# Fitting a minibinder to an eCIS core domain protein

A lone lysine stands out in the largely nonpolar site examined here, on an eCIS core domain-containing protein from Snodgrassella. It sits on a helix rich in aliphatic side chains, in a site that also takes in neighbouring strands and a loop carrying adjacent tryptophans. All structures and binding effects below were computed, so they are informed guesses and not measurements.

Target sequence: MQRPLTCNELNLVRKIVGNAADWSRVQIVCGAWWLVHPHAAITCGNHIIFPVAYYADDFTQTSLSRQAWLIHELMHVWQSQHGFPIILAGVCLTLKAGYYQARAYRYPPLSTIKSLGRLNMEQQAQLVQDYFLALAGDKRHQPFLVHFRRLLKPLIRHPDNRRLLPHY

Starting minibinder, 78 residues: QVNFRDLFRNDPEGKKAAKKAAELAKKVKEADDEEEAIRQLSIFLNHLRELFKKLQGRPPTDLELVHFILSMFQYMAQ

The predicted pose of the binder on its target:
């Protein structure tokens, strides 16, 4: 069974990245019998599959960390809707042993990042979820709000700019 | 429900695909030429789409392809 984003979830993502993607096309899926990893979500196209234990009917009513996880996966929807080859890039990261070491997700200091397009697909998603956490009051990320806003403004204003799509 | 893991264990075409995936993994991990490695992976993913089509009588959806790939990786990890 799949569902669209709730009104609350739509309002949430729009506050973070505006209408960067057509969020009305998103489908949240509660588990899949073939998804055996208890802590991994899978996003491709407009579908986000959460493990059953972490699925919620409305993520805005869950912890900030689960809300950040939804925002992370929604960035993969933006990448996918704008033609980034998510499956190929995911396989490439997997084969480089990148996913299960923090290395795939860790971006350099925000002040050194010239644009979102300099980051890989997981670093982009991590950056946006950290921006959400900063807005929600997270002390670790709040000092960097100026940098988050600088990096995300081009995405909000021109989400179809292909130079914003990630590197592999 | 289709259990693709048994395909990679038991079907000669599935076994051949898993073996080629292992060879490509080594090339990608050690590649000096990332562009060539990505090109080889793209060709291989199209091969997996064709294998799925041969077995199921239609091309995979993106979700079916992800499931297929993950099943292949699970077999390779044994």
């Amino acid at each position: 069974m799949q569902r669209p984003l709730t009104c609350n979830e739509l309002n949430l993502v729009r506050k973070i990245v505006g209408n960067a993607a057509d969020w009305s096309r998103v489908q949240i899926v509660c588990g899949a019998w073939w998804l055996v990893h208890p802590h991994a979500a899978i996003t491709c196209g407009n579908h986000i599959i959460f493990p059953v234990a972490y699925y919620a009917d409305d993520f805005t009513q869950t912890s900030l960390s689960r809300q950040a996880w939804l925002i992370h996966e929604l960035m993969h929807v933006w990448q996918s809707q704008h033609g980034f080859p998510i499956i190929l890039a995911g396989v490439c990261l997997t084969l480089k042993a990148g996913y299960y070491q923090a290395r795939a997700y860790r971006y350099p200091p925000l002040s050194t990042i010239k644009s979102l397009g300099r980051l890989n697909m997981e670093q982009q998603a991590q950056l946006v979820q950290d921006y959400f956490l900063a807005l929600a009051g997270d002390k670790r990320h709040q000092p960097f709000l100026v940098h988050f806003r600088r990096l995300l403004k081009p995405l909000i204003r021109h989400p179809d700019n292909r130079r914003l799509l990630p590197h592999y | 429900q289709v259990n693709f893991r048994d395909l990679f264990r038991n079907d000669p075409e599935g076994k051949k695909a898993a073996k080629k995936a292992a060879e490509l993994a080594k090339k990608v991990k050690e590649a000096d030429d990332e562009e060539e490695a990505i090109r080889q992976l793209s060709i291989f993913l199209n091969h997996l789409r064709e294998l799925f089509k041969k077995l199921q009588g239609r091309p995979p959806t993106d979700l079916e392809l992800v499931h297929f790939i993950l099943s292949m990786f699970q077999y390779m990890a044994q």

The starting design laid helices 2, 3 and 4 against the target's helix at I87 to K96, with helix 4 also reaching the strands and the tryptophan loop. Each trial mutated the current lead, initially this design, and was judged against it.

## 1. L41Y and I69L

The predicted verdict on L41Y with I69L was greatly reduced binding. The binder's L41, in helix 3, had rested against the target's L88, V91, C92 and L95, while I69 in helix 4 met V91. The variant could not be placed reliably, so its contacts were unknown. A tyrosine ring may have been too large for that close approach, though the reshaped side chain at 69 could also have contributed.

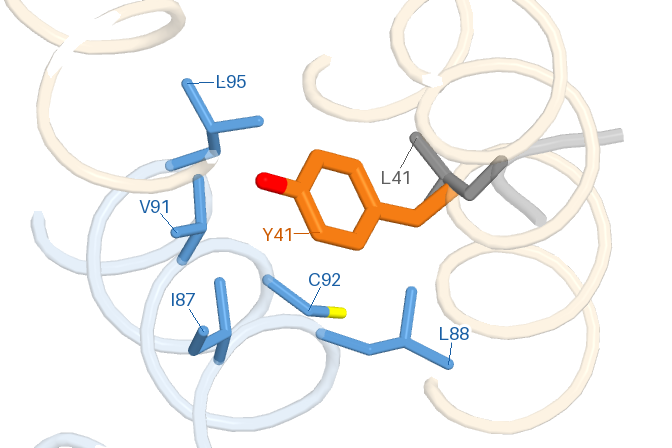
L41Y beside the target's L88, V91, C92 and L95, with the old side chain gray, the new one orange and target residues blue. The close-ups each come from a single predicted structure, whose polar contacts are dashed; the text follows the consensus of the predictions, so the two can differ.

## 2. Q1Y, N3Q and S42F

Versus the current lead, Q1Y, N3Q and S42F together were predicted to bind far worse. In the binder's opening loop, Q1 had leaned on the target's W33 and N3 had grazed it, while S42 in helix 3 lay against L88. No dependable complex emerged. Phenylalanine suits leucine chemically, but may not have fitted where a serine already made contact.

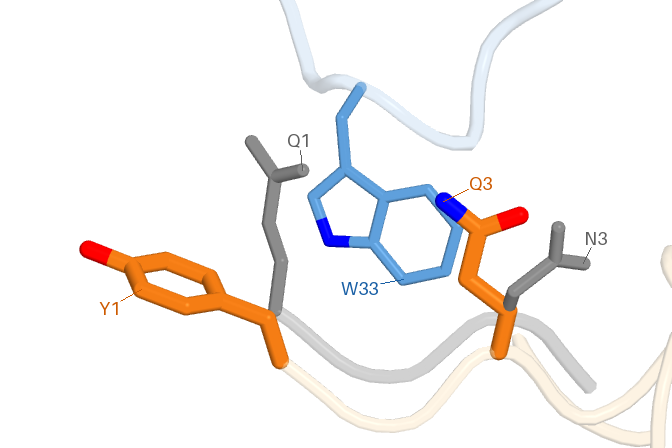
Q1Y and N3Q near the target's W33.

## 3. H67Y and L70Y

With H67Y and L70Y, the binder's modelled hold on the target loosened. Both sat in helix 4, where H67 had nestled against the target's W33 and W34, and L70 had brushed W34 and I42. Tyrosines can stack with tryptophans, but the pose became uncertain, perhaps because the larger rings crowded this corner.

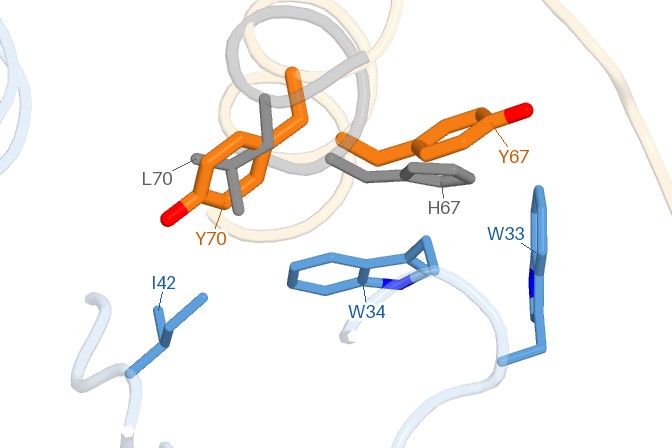
H67Y and L70Y with the target's W33, W34 and I42.

## 4. Q1L, V28I and L70D

Q1L, V28I and L70D added up to a predicted setback. The binder's Q1 had touched the target's W33, and V28 in helix 2 had met L95 and K96. The new arrangement was unresolved. Aspartate at 70 was a plausible culprit, since it put a charge near the target's nonpolar W34 and I42, but it was not tested alone.

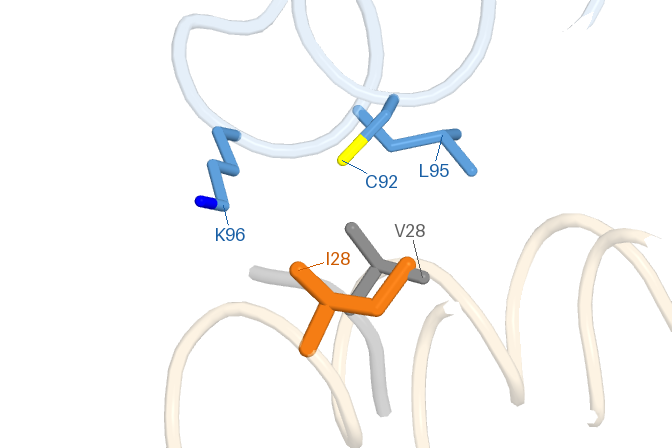
V28I next to the target's C92, L95 and K96.

## 5. Q1L, E34Y and H67Q

In the presence of Q1L, E34Y and H67Q, computed binding appeared greatly diminished. The binder's E34, in helix 3, had formed a salt bridge with the target's K96, which tyrosine could not reproduce. Glutamine at 67 gave up the ring facing the target's tryptophans, and position 1 changed beside W33 too. Without a trustworthy pose, these effects could not be separated.

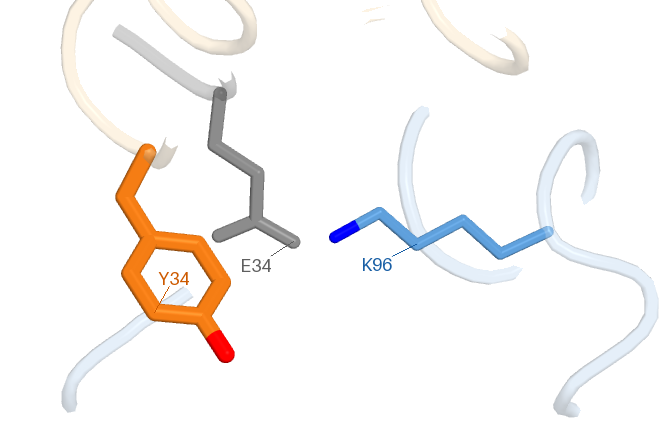
E34Y near the target's K96, with the variant overlaid on the earlier design's pose.

## 6. L45M and F73Y

The computed verdict on L45M with F73Y was sharply reduced binding. The binder's L45, in helix 3, had contacted the target's L88, and F73 in helix 4 had covered V91, T94 and L95. Methionine added flexibility and tyrosine a hydroxyl. The variant found no convincing placement, and the old contacts did not explain so large a loss from such modest changes.

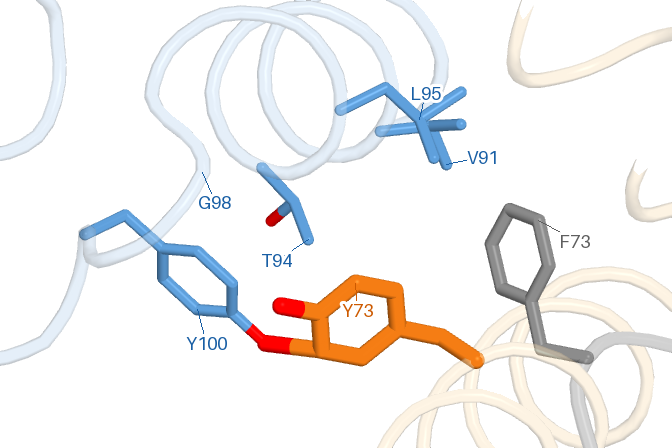
F73Y with the target's V91, T94 and L95.

## 7. L41W and Q74L

Against the current lead, L41W with Q74L was expected to bind worse. The binder's Q74, in helix 4, had only skimmed the target's V36, whereas L41 sat squarely on the target helix. The binding mode was again unclear. As with tyrosine, a large ring at 41 may have kept the helices apart.

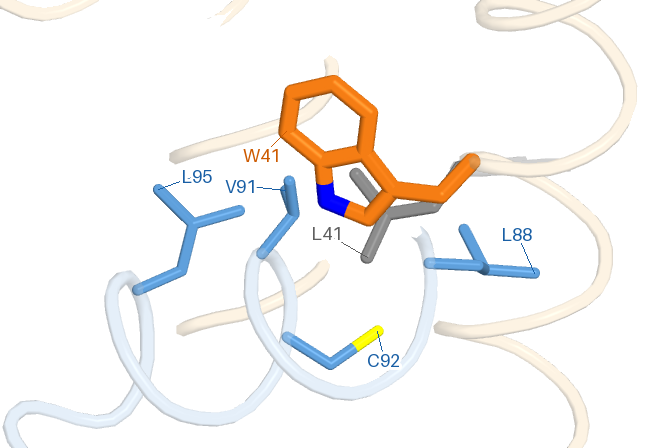
L41W facing the target's L88, V91, C92 and L95.

## 8. D62V and H67N

With D62V and H67N, the predicted hold loosened drastically. In helix 4, the binder's D62 had adjoined the target's C44 and I87, and H67 the tryptophans. No reliable pose remained. Valine looked compatible with those nonpolar neighbours but favors helices poorly, and asparagine offered the tryptophans less surface, so either could have mattered.

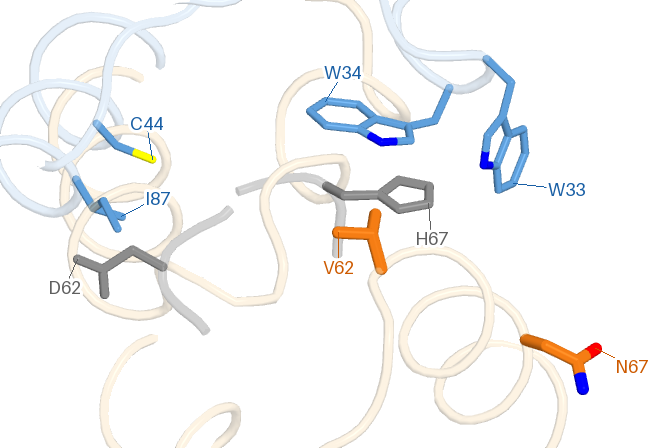
D62V and H67N near the target's C44, I87, W33 and W34, with the variant overlaid on the earlier design's pose.

## 9. A25E, E34V and I69V

In summary, A25E, E34V and I69V were a major predicted setback. The binder's A25, in helix 2, had touched the target's L95, E34 had paired with K96, and I69 had met V91. The variant's position was uncertain. It brought a charge toward leucine, removed the lysine's acidic partner and shortened a nonpolar contact, with no way to apportion the loss.

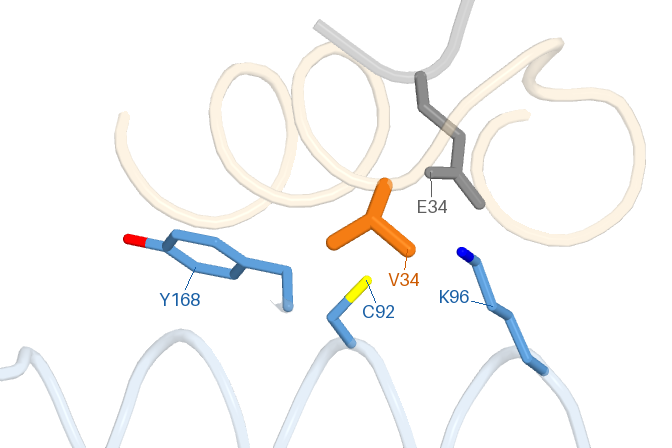
E34V near the target's C92, K96 and Y168, with the variant overlaid on the earlier design's pose.

## 10. N3P and F73A

With N3P and F73A present, modelled binding appeared much diminished. The binder's N3 had been marginal at the target's W33, while F73 had spanned V91, T94 and L95. No credible complex was obtained. Losing that ring's broad surface seemed the likelier cause, although proline also constrained the opening loop.

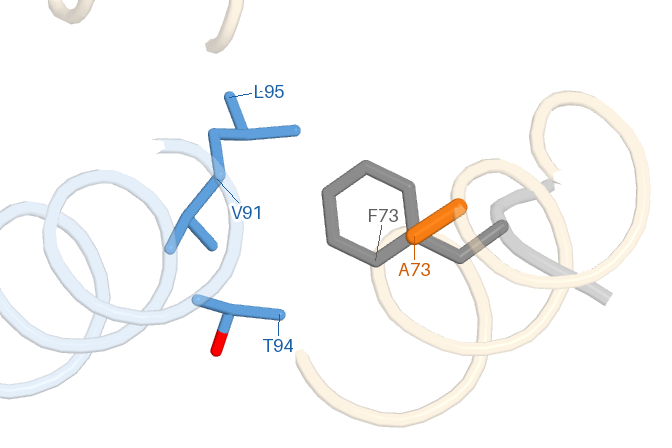
F73A opposite the target's V91, T94 and L95.

## 11. A25K and L45P

The predicted verdict on A25K with L45P was reduced binding. The binder's K25 still touched the target's L95, and P45 still touched L88, but contacts shifted around them. V28 moved its side-chain contact from the target's K96 to C92, and V28 and A31 gained backbone hydrogen bonds with K96. The E34 salt bridge disappeared and L41 left L95. Proline may have distorted helix 3, which carried both of those residues.

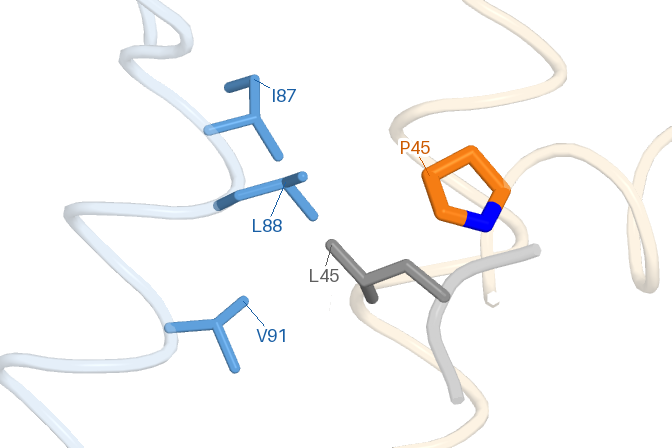
L45P beside the target's I87, L88 and V91.

## 12. K29F, L63A and L65K

Versus the current lead, K29F, L63A and L65K were computed to bind much worse. The binder's K29, in helix 2, had lightly touched the target's L95. In helix 4, L63 had covered C44, H47 and I49 on the target's strands, and L65 had met I87. The pose could not be established. Stripping back the strand contact and placing a charge beside isoleucine were both plausible costs.

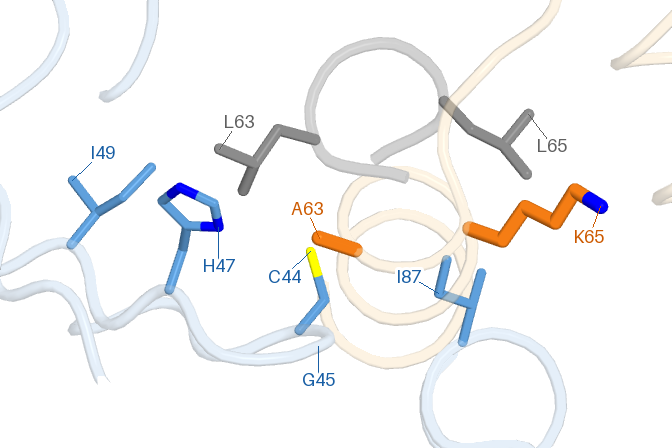
L63A and L65K near the target's C44, H47, I49 and I87, with the variant overlaid on the earlier design's pose.

## 13. L41A and L65F

With L41A and L65F, the predicted hold tightened greatly, and this variant became the current lead. The binder's A41 only grazed the target's L88, V91 and C92 and no longer reached L95, while F65 kept the contact with I87. The binder's K29 settled onto L95, and both K29 and the loop residue A31 gained backbone hydrogen bonds with K96. The E34 salt bridge and V28's contact with K96 were lost.

Less bulk at 41 may have let the binder seat better, consistent with the earlier results for large rings there. Phenylalanine may equally have offered I87 a better surface, and neither mutation was isolated.

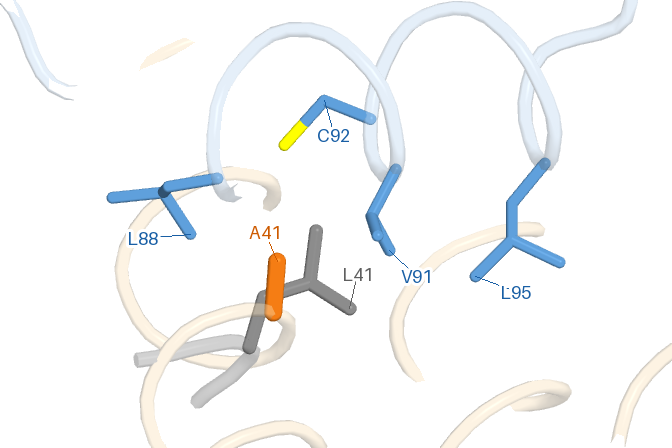
L41A facing the target's L88, V91, C92 and L95.

## 14. Q1W, A31N and L63M

Q1W, A31N and L63M amounted to a large predicted setback. The binder's W1 hardly reached the target's W33, where glutamine had made a fuller contact. N31 preserved the backbone hydrogen bond with K96, and M63 kept H47 and I49 but lost C44. Elsewhere, the binder's L45 gained the target's V91 and K29 left L95. Thinner coverage of the strands and tryptophan loop may have outweighed that gain.

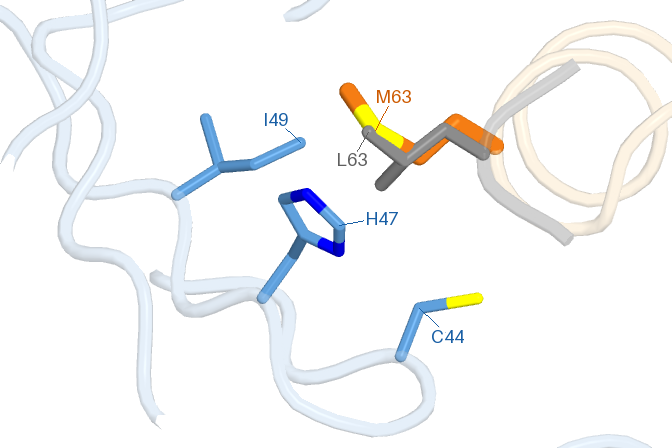
L63M against the target's C44, H47 and I49.

## 15. L45F and F73Y

In the presence of L45F and F73Y, predicted binding appeared essentially unaffected, and the current lead stayed. The binder's F45 met the target's I87 and L88 as leucine had, while Y73 kept T94 and L95 but lost V91. The binder's V28 and A37 gained contact with K96, E34 hydrogen-bonded to the target's H167, and K29 left L95. Gains and losses may have cancelled. Tyrosine at 73 was evidently tolerable here, unlike in its earlier pairing with L45M on the starting design.

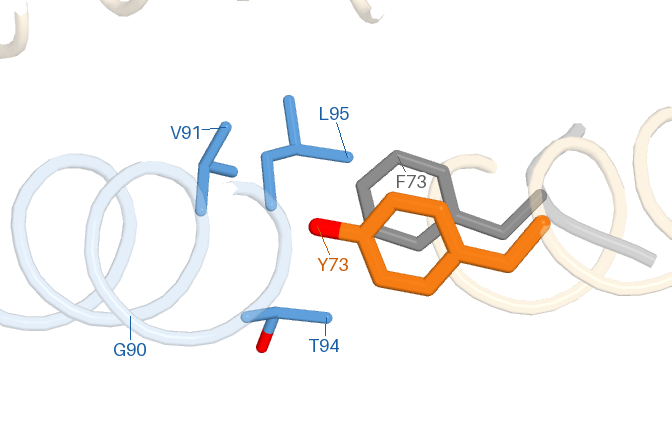
F73Y with the target's V91, T94 and L95.

## 16. E35D, I38W and A41S

The predicted verdict on E35D, I38W and A41S was improved binding, and all were carried into a new current lead. In helix 3, the binder's I38 had touched the target's C92 and Y168. W38 kept Y168 and spread across F84, P85, L88 and A89, while S41 settled against C92. D35 just reached Y168, where glutamate had made no consistent contact. The binder's V28 and A37 also gained K96, and L45 gained V91.

The broad indole ring suited this aromatic and aliphatic patch and was the likeliest contributor, though it was not tested separately. Position 41 remained small.

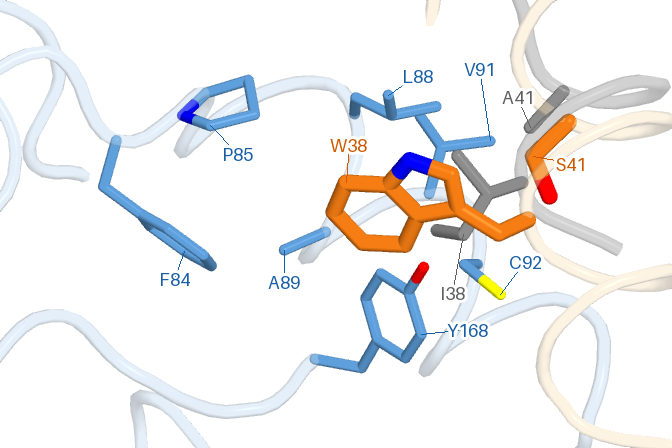
I38W and A41S among the target's F84, P85, L88, A89, C92 and Y168.

## 17. W38F, S41F and D62L

Versus the current lead, W38F, S41F and D62L were predicted to bind far worse, and the lead was kept. These mutations shrank the binder's ring over the target's F84 to A89 patch, put bulk opposite C92 and replaced the aspartate beside I87. No well-defined pose resulted. Crowding at 41 would fit the tyrosine and tryptophan trials, but the other mutations may have shared the cost.

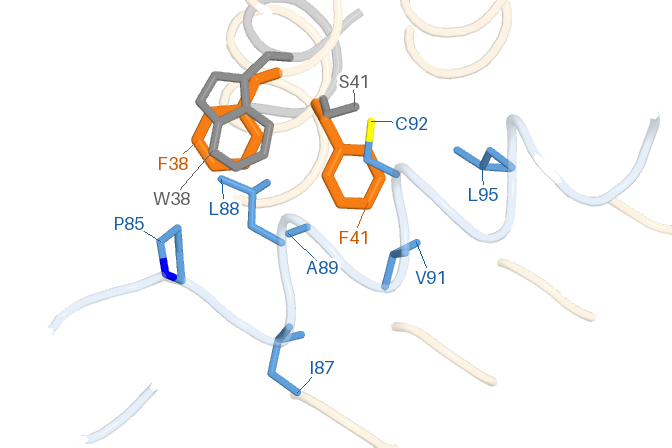
W38F and S41F near the target's P85, L88, A89, V91 and C92.

## What the predictions favored

The best design came from trial 16 and differed from the start by E35D, I38W, L41S and L65F. It was predicted to bind far better than the start, with a confidently modelled interface.

Final sequence: QVNFRDLFRNDPEGKKAAKKAAELAKKVKEADDEDEAWRQSSIFLNHLRELFKKLQGRPPTDLEFVHFILSMFQYMAQ

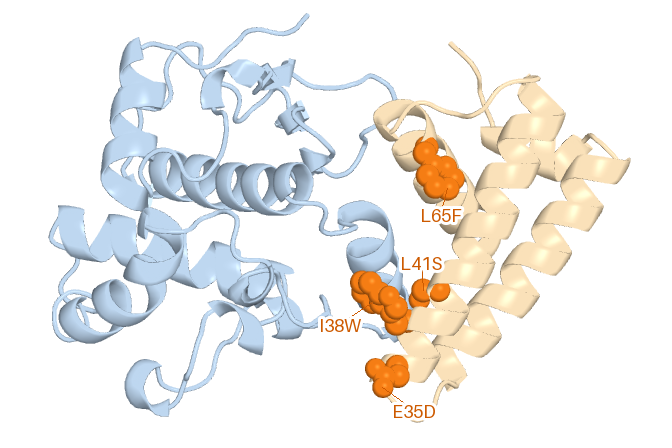
The final complex, with the target pale blue, the binder pale orange and side chains that differ from the start as orange spheres.

Along the target's helix, the predictions favored a small side chain at binder position 41, alanine or serine, alongside a tryptophan at 38 reaching F84, P85, L88, A89 and Y168. Nonpolar binder residues covered the rest: F65 on I87, L45 on I87, L88 and V91, F44 and I69 on V91, and F73 on V91, T94 and L95. The target's K96 was held through backbone hydrogen bonds with the binder's V28, K29 and A31, and the original salt bridge proved dispensable.

On the target's strands, the predictions favored keeping the binder's aliphatic L63 and V66, with H67 against the tryptophans. Every variant that replaced the binder's Q1, D62, L63 or H67 fared worse. So did those with an aromatic ring at 41, proline at 45, alanine at 73 or a charge at 25, 65 or 70. Because mutations always came in groups, these are choices to avoid provisionally, and the most consistent pattern in the predictions was to keep position 41 small.